The target was prophage minor tail protein Z (GPZ) from Negativicutes.

Target sequence: MIEIDASALDRAEEMLKGIPGAAKKAVNSAAKRTVRGAKKDAVQKVKERYTIKPSYITRTMSFDWGGGSFGFSSKGRVNDLAYFKHNPGKVPQRRPATGKYLYSQVIKGEGGTIAHAFLAKMRSGHIGVFQRAGHGASNTSLPIEKLSGPSTPQMLESPAVSSFIQRKMEERLAVNVEHEVNAFLMGYRK

Starting minibinder: MYKFKFRFSKGDKGEIYFLRLLLNRLKNLLSRKESDPSTPPDIIIFLIIVIKLIEKMIKKMEKENK

Predicted complex (target, then binder):
Amino acid sequence: MIEIDASALDRAEEMLKGIPGAAKKAVNSAAKRTVRGAKKDAVQKVKERYTIKPSYITRTMSFDWGGGSFGFSSKGRVNDLAYFKHNPGKVPQRRPATGKYLYSQVIKGEGGTIAHAFLAKMRSGHIGVFQRAGHGASNTSLPIEKLSGPSTPQMLESPAVSSFIQRKMEERLAVNVEHEVNAFLMGYRK
Amino acid sequence: MYKFKFRFSKGDKGEIYFLRLLLNRLKNLLSRKESDPSTPPDIIIFLIIVIKLIEKMIKKMEKENK
């Protein structure tokens, strides 16, 4: 009974000695967990708005930590339009009728046709969406241009996606810091 | 080549934020324990001491950051 009072004071002193180190460790852990979650939220939001295959999102992304700073980044060129939903979905074996066009949908629910666009396979084996410059059946010598949709960085920077990431990061950070405080307190529970 | 970066910094301000949240949790716990007549007095004394020392720690850290 009296011995419990002395033990309680010793526990209080032990707890206080650990707080500076625990605070630093908890902040780093909460920050890293928050960034990992925010990256997942970013990928999910892009998948919800765009028809792009998810691997073309995640392969551009990396984490960036050090020096008290925590984050993720994406770097890349524009994505081939063929990485987004399109019809025809495969290179046609038979030549299509005159007035050829291709249906493309970059943003979900906002598709449309592109005049004089077609799906073709290159010598390398890569399939792309192409469009002949100058338009018109009688001008077959004009150069072919490969069509592109937005890059992954551009999709992430769009207002709807970027504002979502910021909001989710703030929510996750609050939850993750609270989790770290609770974990610290459980180590000292009587 | 296009780039997107998302980044934030938590330095010493993050540690103060952690301590303030911890402090709030401990103050709420103290209030509940003071309202519970079954709480041993040494638990209440422990919480009061820890709260005061954390407040002092935060004040010291804020002074050093100015």

All structures and binding outcomes reported here were computed, not measured.

## Variant 1

Tyr2→Gln + Arg25→Asp + Asp42→Arg left predicted binding essentially unchanged from the starting design, the initial reference. The binder's strand residue Tyr2 had packed against target Val78 and Pro153, while its first-helix Arg25 had formed a salt bridge with target Glu178. The variant could not be placed reliably, so its contacts were unknown.

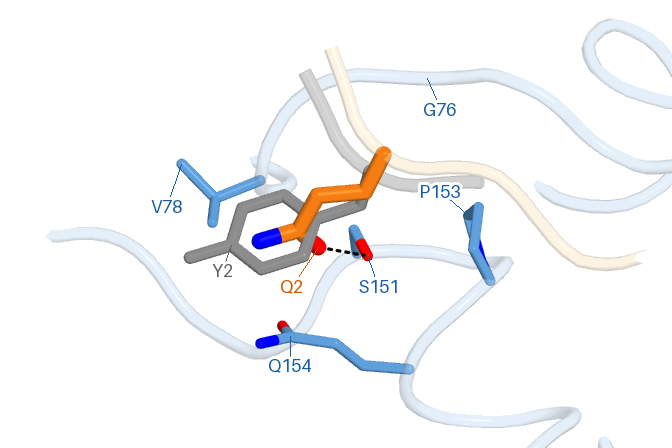
Tyr2→Gln near target Val78, Pro153 and Gln154, with the old side chain gray, the new one orange and target residues blue. Each close-up shows one of several predicted models, with close polar atoms joined by dashes; the discussion ignores those that don't recur across predictions.

## Variant 2

Lys5→Arg + Glu15→His + Leu21→Phe was predicted to bind about as well as the reference. In the binder's first helix, Glu15 had contacted target Ala23 and Lys24, and Leu21 had contacted target Val177, Glu178 and Val181. The new binding mode was too uncertain to interpret.

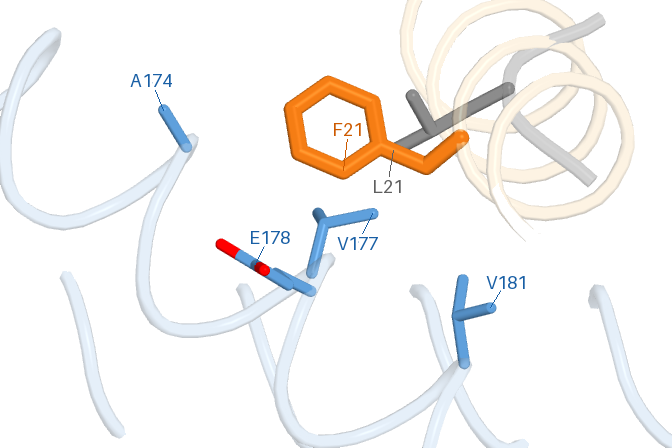
Leu21→Phe beside target Val177, Glu178 and Val181.

## Variant 3

Tyr2→Ile + Phe8→Leu + Leu53→Arg was predicted to bind far more tightly and became the reference. The binder shifted, and its strand changed register: the backbone at position 2 paired with target Ser74 instead of Gly76, and Ile2 packed against target Pro153, Leu156 and Glu157. Binder loop residue Leu8 lay against target Val27 and Phe70. On the second helix, Arg53 kept leucine's contact with target Leu16 and added a salt bridge to target Glu13. Any of these changes could have contributed.

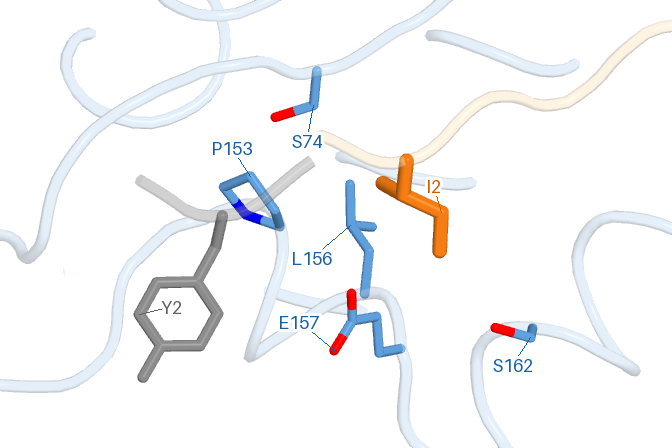
Tyr2→Ile near target Ser74, Pro153 and Leu156, with the old binder laid onto the new pose.

## Variant 4

Predicted binding was much weaker with Phe4→Ile + Arg7→Pro + Leu22→Phe, and no dependable pose emerged. Binder Phe4 had packed against target Phe72, Leu156 and Ile165, and binder Leu22 against target Val181, Phe184 and Leu185. Proline, lacking a backbone NH, may have disturbed the strand, or phenylalanine may have crowded the helical contact.

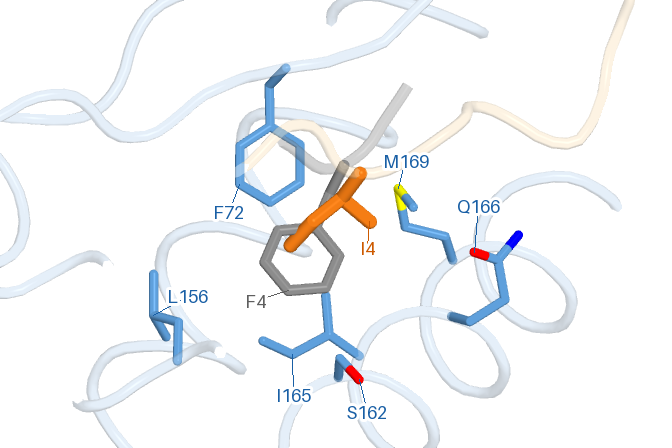
Phe4→Ile among target Phe72, Leu156 and Ile165.

## Variant 5

Leu19→Ile + Leu22→Tyr was predicted to bind far worse, with its placement unresolved. Binder Leu19 had only grazed the target, making position 22 the likelier cause. A bulky, hydroxyl-bearing ring may have fitted poorly against the nonpolar target residues Val181, Phe184 and Leu185.

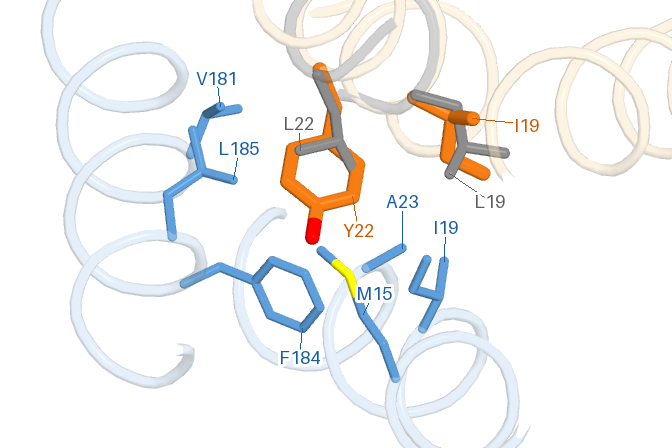
Leu22→Tyr + Leu19→Ile near target Ile19, Val181 and Phe184, with the variant laid onto the earlier pose.

## Variant 6

Phe4→Trp + Leu22→Ala also sharply weakened predicted binding and yielded no trustworthy pose. Tryptophan may have overfilled the site beside target Phe72, while alanine would have covered less of target Phe184 and Leu185. Larger and smaller replacements of binder Leu22 had now both accompanied large losses, although never as lone mutations.

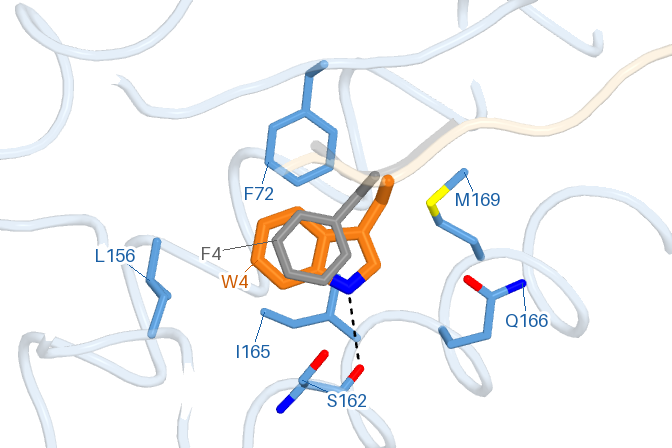
Phe4→Trp among target Phe72, Leu156 and Ile165.

## Variant 7

Leu8→Ser + Leu21→Pro + Asp42→Val was predicted to bind more weakly. Binder Ser8 hydrogen-bonded to the backbone of target Gly68 but lost leucine's packing against target Val27 and Phe70. Pro21, a likely helix breaker in the binder, scarcely reached target Val177 and Val181. Lost nonpolar contact was a plausible cause.

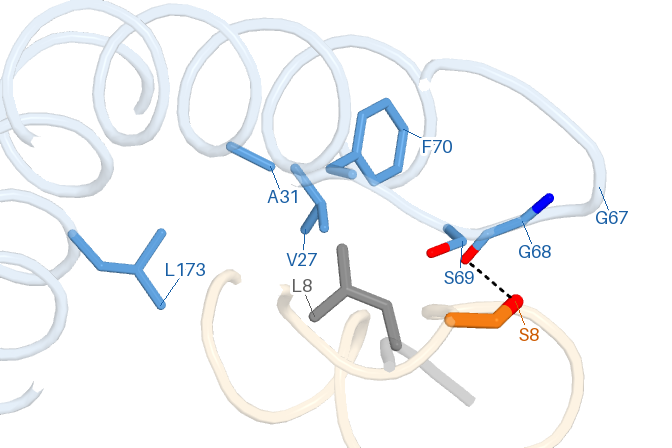
Leu8→Ser near target Val27, Gly68 and Phe70.

## Variant 8

Arg7→Phe + Tyr17→Leu + Asp42→Ser made no appreciable difference to predicted binding. Binder position 7 traded a hydrogen bond to target Gly67 for packing on Ser69, position 17 still touched target Val177, and position 42 moved from target Ile4 to Asp5. These positions appeared tolerant, and the reference was retained.

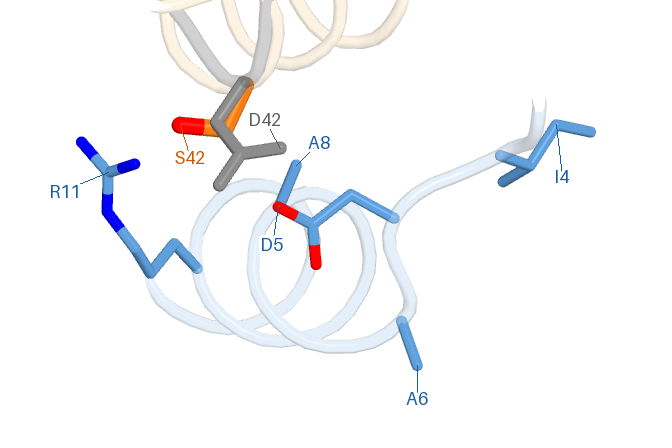
Asp42→Ser near target Ile4 and Asp5.

## Variant 9

With Leu8→His + Phe46→Tyr, the binder was predicted to bind worse. Its second-helix Tyr46 kept phenylalanine's contacts with target Arg11, Ala12 and Met15 and added Ala8. Binder His8, however, made no persistent contact, suggesting again that a polar residue suited this position poorly.

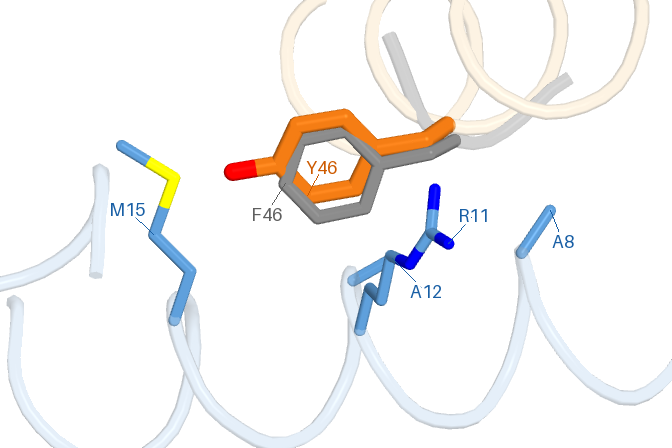
Phe46→Tyr against target Ala8, Arg11, Ala12 and Met15.

## Variant 10

Ile45→Phe + Arg53→Ile was predicted to bind far more weakly, and its pose was uncertain. On the binder's second helix, Ile45 had rested on target Ala8, where a ring might not fit. Isoleucine at position 53 could not have preserved the salt bridge to target Glu13.

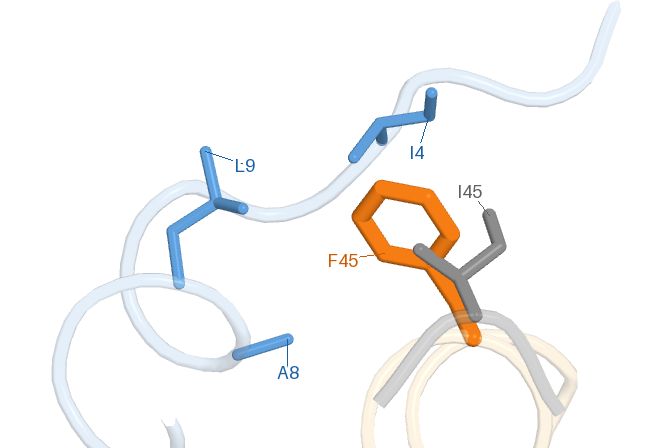
Ile45→Phe near target Ile4, Ala8 and Leu9.

## Variant 11

Phe4→Ile alone was predicted to bind much like the reference and was not kept. The binder's strand slid back to its starting register, with Ile4 pairing with target Ser74 instead of Phe72 and packing against target Pro153, Leu156 and Glu157. This result implicated the accompanying mutations in the loss seen with variant 4.

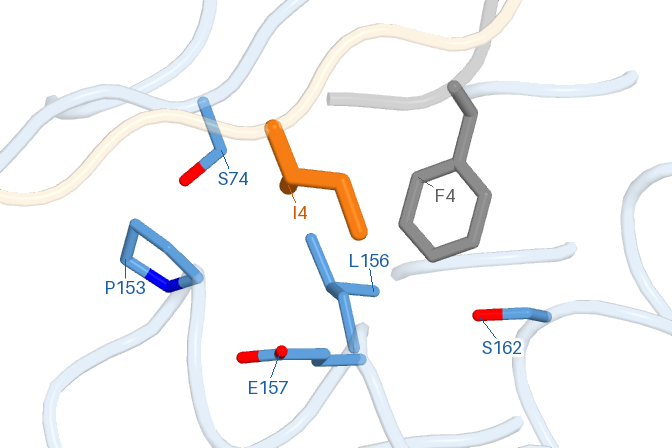
Phe4→Ile near target Ser74, Pro153 and Leu156, with the old binder laid onto the new pose.

## Variant 12

Gly14→Ile + Arg25→Lys was predicted to bind better and became the reference. In the binder's first helix, Gly14 had hardly touched the target, whereas Ile14 packed against target Val27 and Leu173. Where Arg25 had hydrogen-bonded to target Asn182, Lys25 formed a salt bridge with target Glu178 and lay along Val181 and Leu185. Either added nonpolar contact or charge pairing could have explained the gain.

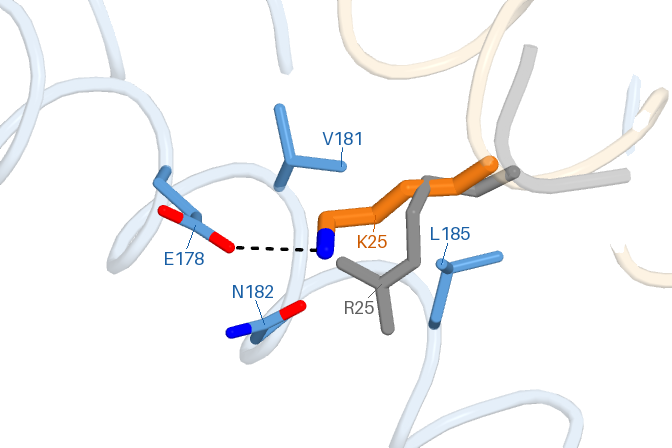
Arg25→Lys beside target Glu178, Val181, Asn182 and Leu185.

## Variant 13

Predicted binding fell steeply with Leu21→Ile + Leu26→Tyr. In the binder's first helix, Ile21 lost leucine's contact with target Val177, while Tyr26 kept target Met15 and added Leu185. These modest changes did not account for so large a loss.

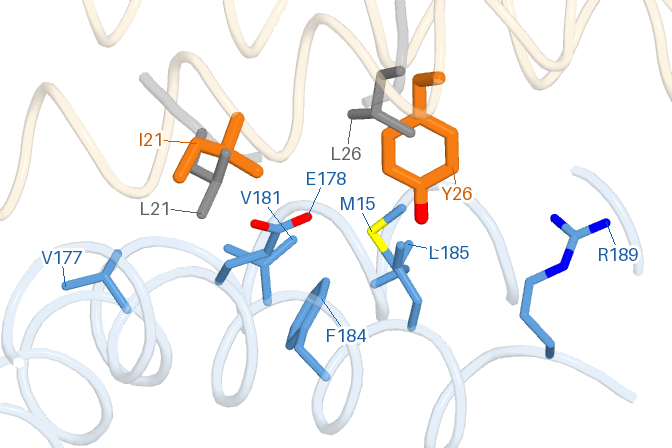
Leu21→Ile + Leu26→Tyr near target Met15, Val177, Val181 and Leu185.

## Variant 14

Phe4→Ile, retested on the new reference, was predicted to bind more tightly and was kept. This time binder Phe4 was already paired with target Ser74. Ile4 preserved that pairing and the packing against target Pro153, Leu156 and Glu157, but no longer touched Phe72. Binder Phe6 gained contacts with target Leu156 and Ser162, so the smaller residue may have made room for its neighbor.

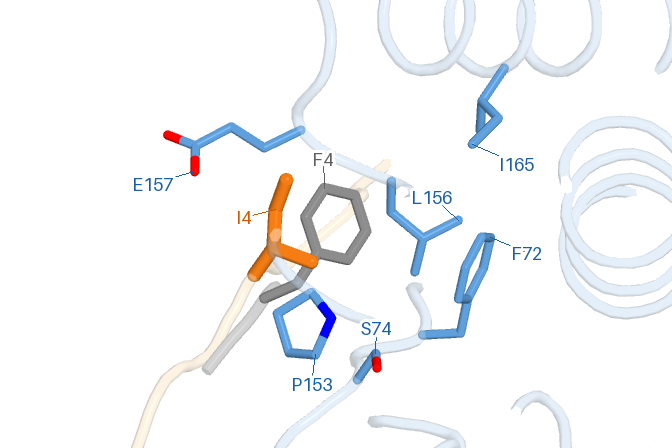
Phe4→Ile near target Phe72, Ser74, Pro153 and Leu156.

## Variant 15

Ile14→Tyr + Arg53→Trp was predicted to bind much worse. Binder Tyr14 still touched target Val27 and Leu173, but Trp53 exchanged the salt bridge to target Glu13 for packing against target Ile19 and Pro20. The pose and strand register also shifted. As in variant 10, losing the charge pair was a possible cause, though not an isolated one.

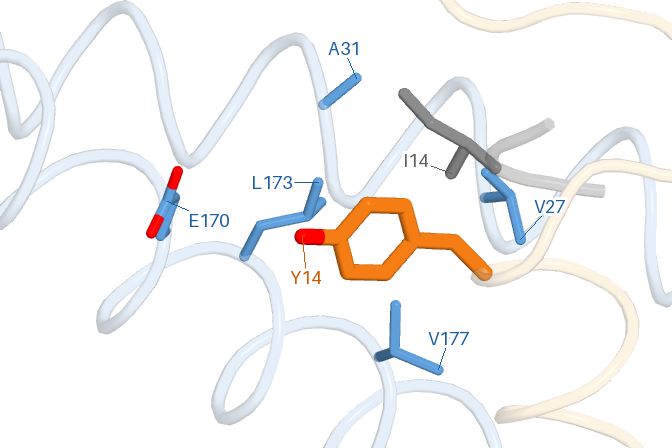
Ile14→Tyr near target Val27 and Leu173.

## Final design and target preferences

Variant 14 was the best design, carrying Tyr2→Ile + Phe4→Ile + Phe8→Leu + Gly14→Ile + Arg25→Lys + Leu53→Arg. It was predicted to bind far more tightly than the starting design, with a confidently modelled interface.

Final sequence: MIKIKFRLSKGDKIEIYFLRLLLNKLKNLLSRKESDPSTPPDIIIFLIIVIKRIEKMIKKMEKENK

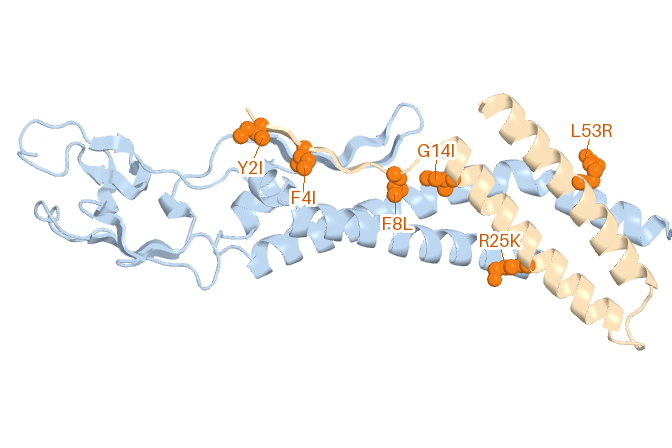
The final complex, with the target pale blue, the binder pale orange and side chains that differ from the start as orange spheres.

The predictions favored a binder strand and adjoining loop paired with the target backbone from Phe70 to Gly76. Isoleucines at binder positions 2 and 4 packed around target Pro153, although the benefit at position 4 depended on the surrounding design. Binder Phe6 covered target Phe72, Ile165 and Met169, and Leu8 met target Ala31, Val35 and Leu173.

The favored helices presented nonpolar faces. Binder Ile14, Phe18, Leu21 and Leu22 spanned target Val27 and the helix from Leu173 to Leu185, while binder Ile45, Phe46 and Val50 lay along the target helix from Ala8 to Met15. Positive side chains at binder positions 25 and 53 complemented target Glu178 and Glu13.

The predictions argued against polar residues at binder position 8, prolines in its strand or first helix, and replacement of its Leu22 or Arg53, although each of these was tested only alongside other mutations.